The target is glycerophosphodiester phosphodiesterase from Limosilactobacillus fermentum.

Target sequence: MTKVTGFRPIFIKTDVERYPGIEETVLPLVKEAPLAKPVIFSSFNLASLLVAQSIDPGFEYCYLTDRDLKDPDAFCQEYQLAGIHPHHYLAGATVPQRIWTVNDPAVQADLFRRGVAGIFTDDFERAQQVREEWI

Starting minibinder sequence: MKIERKGKIITMGYDYLKKDKKPFKDILKEGREKGPFWIINLVDEEDYKNKPIFHAYGLDIDDNITVINVVQER

In silico complex, binder last:
């Protein structure tokens, strides 16, 4: 008979109940404003990501964290996340990752060479030049 | 007062957004028309007053993205 493919309730509703309706407010507004590129939701609050995902699973939800996740790929699979936004590069991970906050051009270039999905940076224009030199 | 703008980085309080959705809609429209280099921090107003807010530009390796960073209270 069919197995249950996964159950991922991590106290989502209790966290949402403290700020009722914020995810329900934001997600339709973003959906109604079709942007040229998909919006990525990022949060340090895993519960908020899971609530938002339960409302609209069509967006990309990424976990913003300074934790050293032992198995980032398994973590994303467990929570149906699109990727990780880590403070330090996650060697060996195959899920998309965008590292914060990377301002050193040599570090940026190294990360792009390693195939990260992106970075967070304080100087967008300079980082864009570094990316263009390495693509 | 509950909206801070630093270039293409926007910080907006939850209560302000709930009170009036127009500023948020205007920000999204600007992002659509002028490019996807936005980070929008949605924060608890107490966190905004008392805690550092993550401020950075997101840059995807393939192109630019719009990141909505939802900063929740603990």

All structures and effects on binding are computational predictions, not measurements.

## Variant 1

Carrying Phe37→Tyr/Asn64→Gln, the binder is predicted to bind far worse than the parent (the best design so far, here the starting sequence). Both original side chains rest against target Phe124. An added hydroxyl or a longer amide may disturb that packing, but the variant has no reliable pose in which to check.

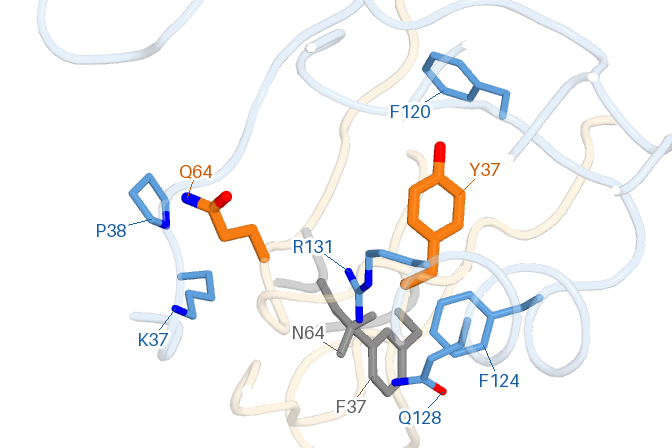
Phe37→Tyr/Asn64→Gln overlaid on the parent pose near target Phe124 and Arg131, with old side chains gray, new ones orange and target residues blue. The close-ups each come from a single predicted structure, whose polar contacts are dashed; the text goes by what most predictions agree on, which may be fewer bonds.

## Variant 2

The modelled interaction of the Tyr14→Ser/Gly58→Ile/Arg74→Asp variant loses strength against the parent. Binder Tyr14 packs against target Tyr19 and Ile22, Gly58 grazes target Ile119, Phe120 and Phe124, and Arg74 makes no steady contact. The new pose is uncertain, but serine may be too small or isoleucine too bulky.

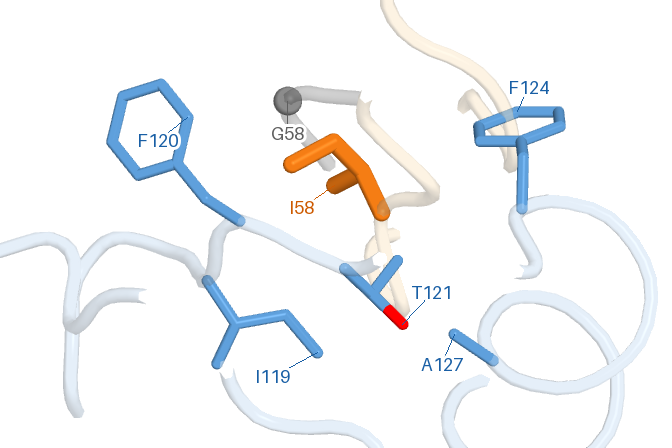
Gly58→Ile overlaid on the parent pose beside target Ile119, Phe120 and Phe124.

## Variant 3

Applied to this binder, Asp60→Ser/Asn64→Asp is predicted to be highly detrimental. Binder Asp60 forms a salt bridge with target Arg98, which serine cannot keep, while position 64 gains a charge beside target Phe124. Either could explain why no dependable pose emerges.

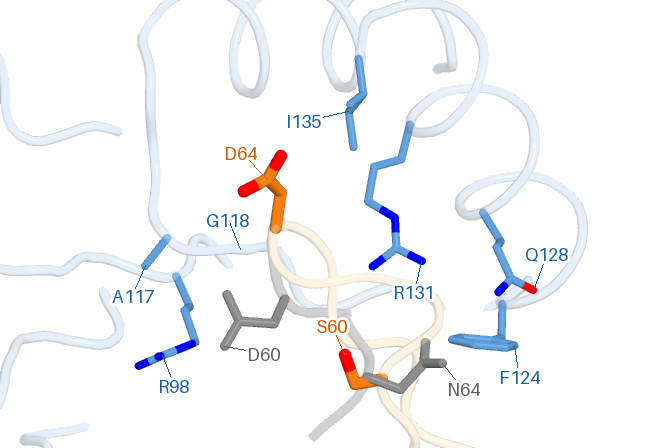
Asp60→Ser/Asn64→Asp overlaid on the parent pose near target Arg98 and Phe124.

## Variant 4

With the parent as the baseline, Lys25→Trp/Asp44→Phe sharply lowers predicted affinity. Binder Lys25 lies against target Leu29, and Asp44 against target Tyr19. Aromatic rings could in principle suit both partners, so the old contacts do not explain the loss, and new ones cannot be assigned.

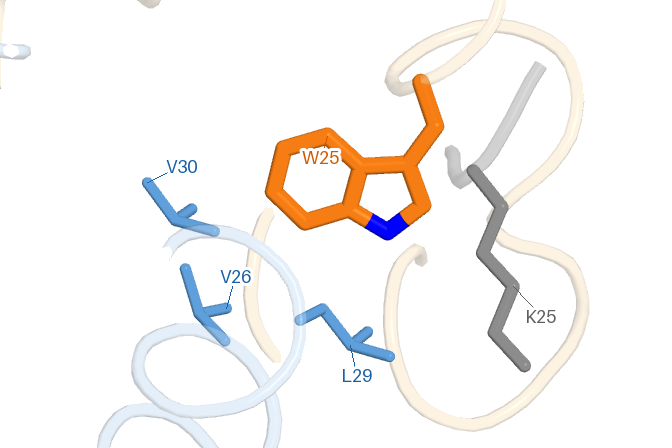
Lys25→Trp overlaid on the parent pose near target Val26, Leu29 and Val30.

## Variant 5

Owing to Asp44→Glu/Asp60→Asn, the modelled complex weakens greatly and loses its defined pose. Both replacements look conservative, but asparagine lacks the charge that pairs with target Arg98, and glutamate lengthens the side chain beside target Tyr19. Their effects cannot be separated.

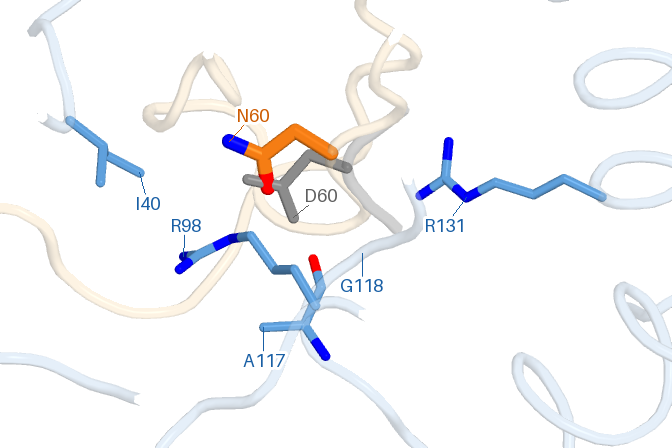
Asp60→Asn with target Arg98, Ala117 and Arg131.

## Variant 6

Carrying Lys21→Gln/Asp44→Trp, the binder is expected to bind far worse than the parent. Helical Lys21 leans on target Thr25 and Leu29. Glutamine may cover them less well, or tryptophan may crowd target Tyr19, though the variant's placement is too uncertain to tell.

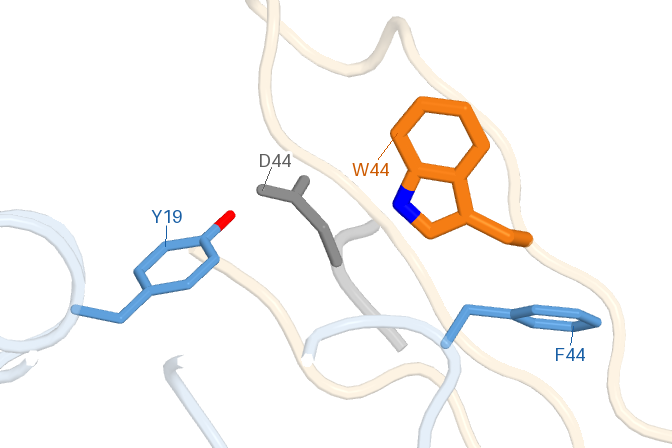
Asp44→Trp overlaid on the parent pose near target Tyr19 and Phe44.

## Variant 7

The computed interaction of the Leu17→Met/Arg32→Met variant is weaker than the parent's. Binder Leu17 only brushes target Ile22, Val26 and Leu29, as Arg32 does target Pro34 and Leu35. Such light contacts explain neither the decline nor the lack of a settled pose.

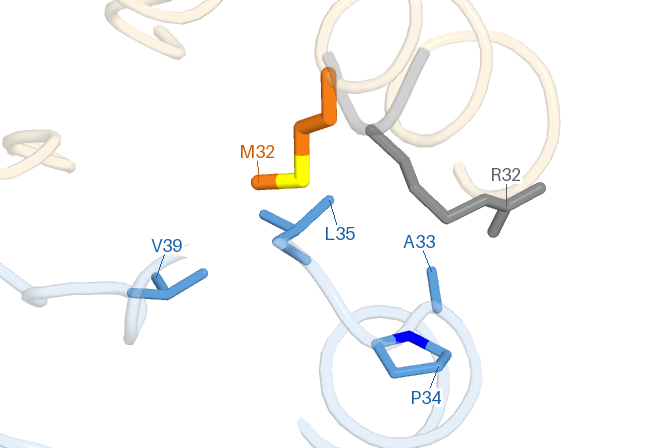
Arg32→Met overlaid on the parent pose beside target Pro34 and Leu35.

## Variant 8

In this binder, Leu59→Tyr/Asp60→Asn/Gln72→Arg is predicted to impair binding. Binder Leu59 pairs its backbone with target Ile119 and fits its side chain among target Phe124, Ala127 and Arg131, whereas Gln72 is peripheral. No clear pose results. Tyrosine may overfill the leucine site, and the charge facing target Arg98 is again removed.

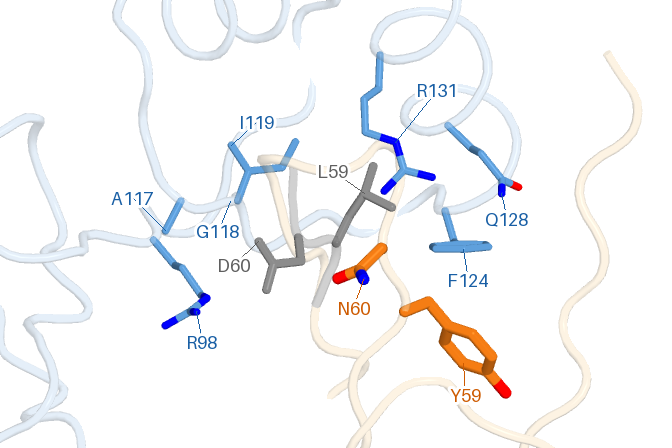
Leu59→Tyr/Asp60→Asn overlaid on the parent pose near target Arg98, Phe124 and Arg131.

## Variant 9

Relative to the parent, Tyr57→Phe/Asp60→Val greatly lowers computed affinity. Binder Tyr57 pairs its backbone with target Thr121 and lies against target Asp122 and Phe124. Phenylalanine keeps the ring, so the forfeited salt bridge at position 60 seems the likelier cause, but without a trustworthy pose the hydroxyl cannot be dismissed.

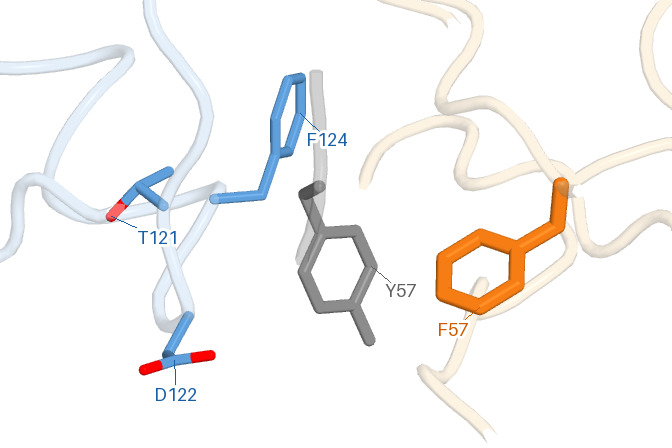
Tyr57→Phe overlaid on the parent pose beside target Thr121, Asp122 and Phe124.

## Variant 10

With Lys21→Gln/Val67→Met, the predicted complex weakens and its geometry becomes uncertain. Binder Val67 sits on a strand against target Phe120. Methionine lacks the β-branching that favors strands, although altered packing of position 21 against target Thr25 and Leu29 could also be responsible.

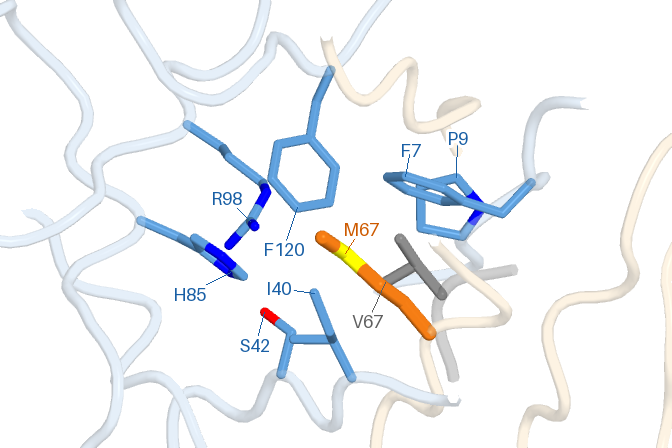
Val67→Met with target Ile40, His85 and Phe120.

## Variant 11

Carrying Asp63→Thr/Asn64→Gly, the binder is predicted to bind much like the parent, which is retained. Position 63 gives up packing with target Lys37 and a backbone hydrogen bond to target Arg131, and Gly64 hardly reaches target Phe124. The pose shifts, bringing binder Ile53 onto target Phe120 and binder Val70 onto target Val26, which may compensate.

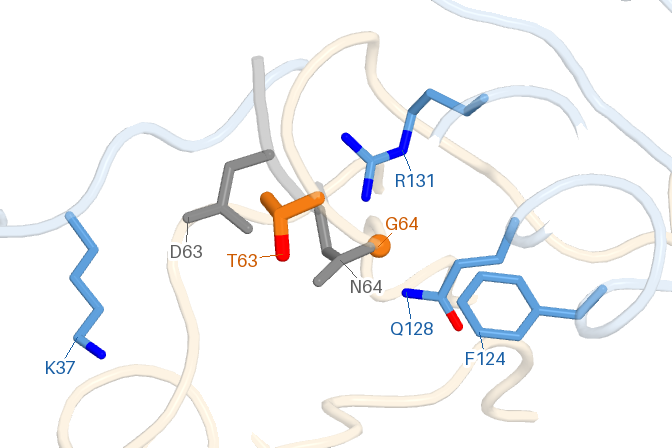
Asp63→Thr/Asn64→Gly with target Lys37, Phe124 and Arg131.

## Variant 12

The modelled interaction of the Asp44→Val/Gly58→Val variant loses much of the parent's strength and has no reliable geometry. One valine replaces the acid beside target Tyr19. The other adds bulk between binder Tyr57 and Leu59, where, like isoleucine earlier, it may obstruct backbone pairing with the target.

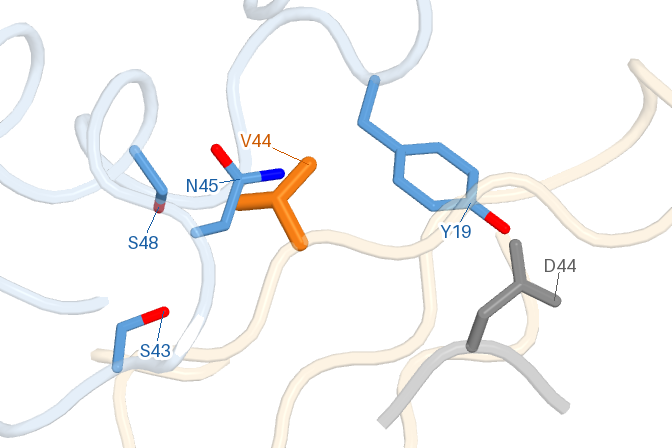
Asp44→Val overlaid on the parent pose near target Tyr19 and Ser43.

## Variant 13

Applied to this binder, Gly31→Val/Ile61→Glu/Asp63→Gln is predicted to be very harmful, leaving no convincing pose. Loop residue Ile61 packs against target Phe112 and Ala117, a nonpolar site where a carboxylate is probably costly. The replacements at 31, near target Leu35, and 63, against target Lys37, may also contribute.

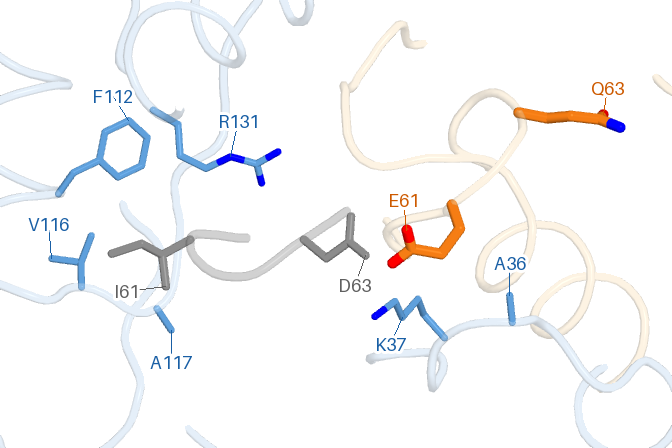
Ile61→Glu/Asp63→Gln overlaid on the parent pose near target Lys37, Phe112 and Ala117.

## Variant 14

With the parent as the baseline, Phe37→Leu/Asn69→Phe raises predicted affinity, and this variant becomes the parent. Binder Asn69 only skims the target. In a shifted pose, Phe69 packs against target Val26, Phe41, Ser43 and Ala52 and pairs its backbone with target Ser42. Binder Asp63 also gains a salt bridge to target Arg131, while Leu37 loses contact with target Phe124. Filling a largely nonpolar site plausibly outweighs that loss, though neither replacement is tested alone.

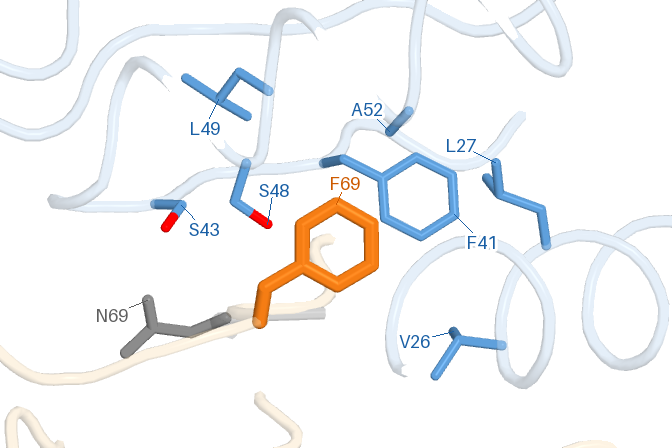
Asn69→Phe among target Val26, Phe41, Ser43 and Ala52, with the old binder overlaid on the new pose.

## Variant 15

Owing to Ile68→Val/Phe69→Leu, the computed complex weakens. Position 68 still touches target Ser42, and Leu69 keeps the backbone pairing, but its packing shrinks to target Phe41. This suggests that the site rewards a larger hydrophobic group than leucine.

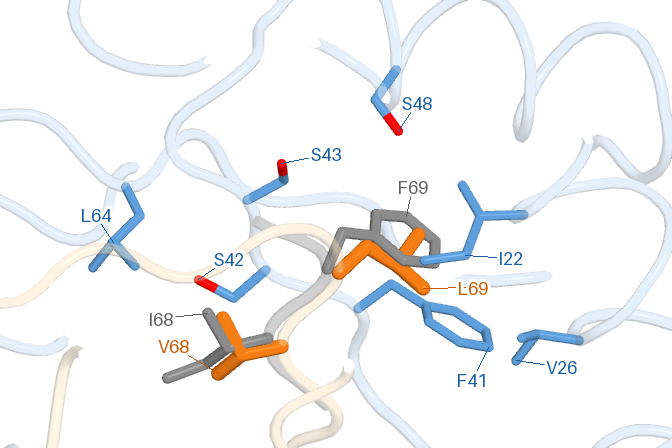
Ile68→Val/Phe69→Leu with target Val26, Phe41 and Ser42.

## Variant 16

Carrying Gly31→Leu/Asp63→Glu/Val70→Ile, the binder is predicted to bind better than the parent, and replaces it. As the pose shifts, the longer Glu63 moves its salt bridge from target Arg131 to target Lys37 and makes a backbone hydrogen bond to Arg131. Ile70 packs against target Ile22 and Val26, where valine made only glancing contact with the target. Leu31 has no steady partner, so the other replacements offer the readier explanation.

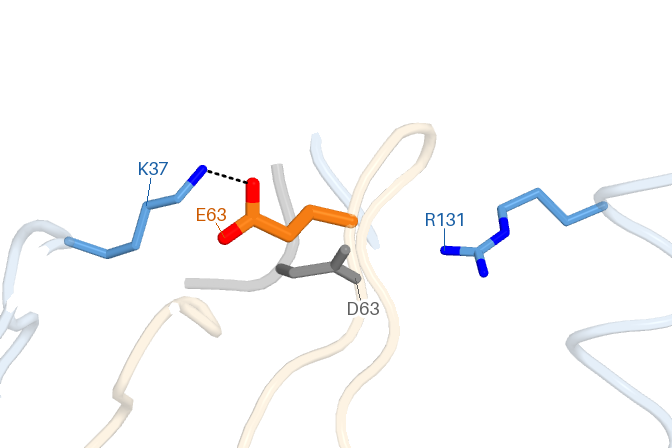
Asp63→Glu with target Lys37 and Arg131.

## Variant 17

The modelled interaction of the Leu37→Glu/Tyr57→Glu/Asp60→Asn variant loses strength against the parent. Glu37 gains a salt bridge to target Arg131, and Glu57 keeps its backbone bond to target Thr121. However, position 57 no longer offers target Phe124 a ring, and Asn60 reduces the salt bridge with target Arg98 to a hydrogen bond. The shifted pose also parts binder Tyr14 from target Thr25. Together these losses appear to exceed the gains.

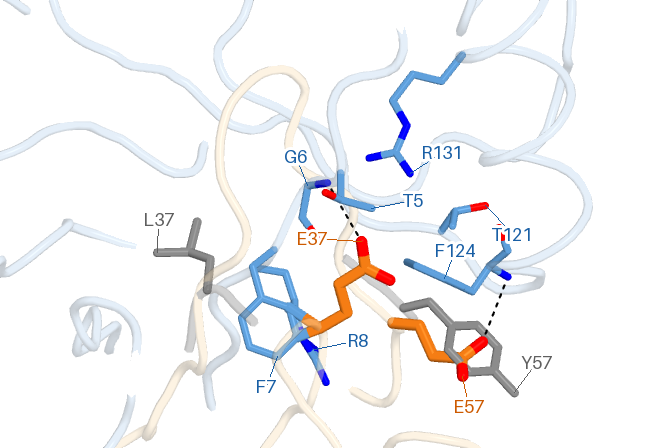
Leu37→Glu/Tyr57→Glu with target Thr121, Phe124 and Arg131.

## Variant 18

Applied to this binder, Trp38→Lys/Ile40→Val is predicted to be strongly detrimental. Binder Trp38 and Ile40 only graze target Ile40 and Ser42, respectively, so direct contacts explain little. Adding charge and trimming nonpolar bulk may unsettle this binder strand, but there is no credible pose to inspect.

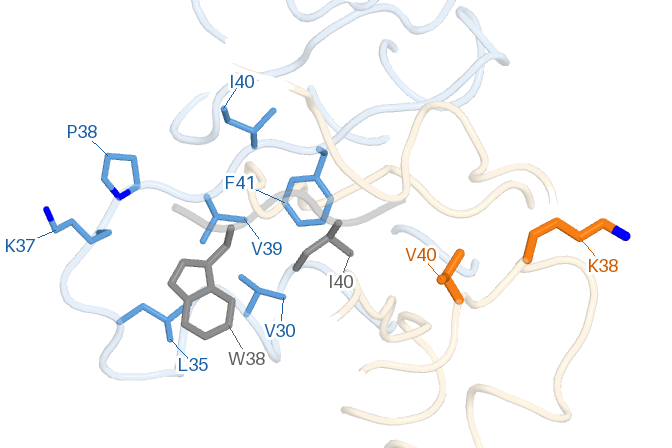
Trp38→Lys/Ile40→Val overlaid on the parent pose near target Val39, Ile40 and Phe41.

## Variant 19

Relative to the parent, Arg32→Val/Trp38→Val greatly raises predicted affinity, and both replacements are kept. Val32 retains arginine's packing with target Pro34 and Leu35 and adds target Ala33. Val38 packs against target Val39 and pairs its backbone with target Ile40, which tryptophan scarcely reached. Binder Asn41 gains a hydrogen bond to the backbone of target Ser42, and binder Lys25 trades packing on target Leu29 for a salt bridge with target Glu32. The smaller side chains probably let the strands approach, though their shares of the gain are unknown.

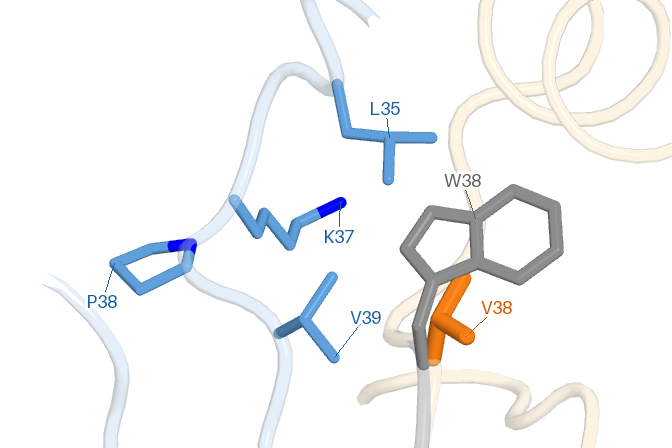
Trp38→Val with target Leu35, Pro38 and Val39.

## What the predictions favor

Variant 19 is the best design overall, predicted to bind far better than the start. It carries Gly31→Leu/Arg32→Val/Phe37→Leu/Trp38→Val/Asp63→Glu/Asn69→Phe/Val70→Ile.

Final sequence: MKIERKGKIITMGYDYLKKDKKPFKDILKELVEKGPLVIINLVDEEDYKNKPIFHAYGLDIDENITVIFIVQER

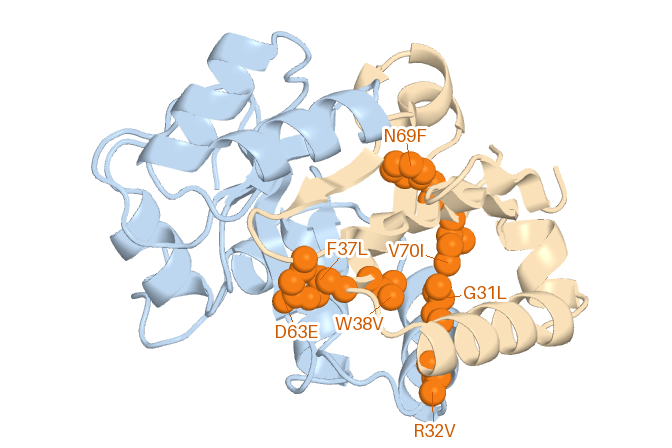
The final complex, with the target pale blue, the binder pale orange and side chains that differ from the start as orange spheres.

The predictions favor backbone pairing along two target strands: binder Val38 and Ile40 with target Ile40 and Ser42, and binder Tyr57, Leu59 and Ile61 with target Thr121, Ile119 and Ala117. Nonpolar packing surrounds this pairing, with a ring at 57 and leucine at 59 against target Phe124, and isoleucine at 61 against target Phe112. Binder Phe24, Leu28, Val32, Leu42 and Ile70 cover the target surface from Ile22 to Leu35. Phenylalanine appears preferable at 69, although it is not among the final contacts. Charges are favored where they find partners: binder Asp60 with target Arg98, Glu63 with target Lys37, and Lys25 with target Glu32.

The predictions disfavor removing the acid at binder position 60, replacing Asp44, enlarging Gly58, and placing charge at 38 or 61. Each of these cautions rests on combined replacements and remains an inference.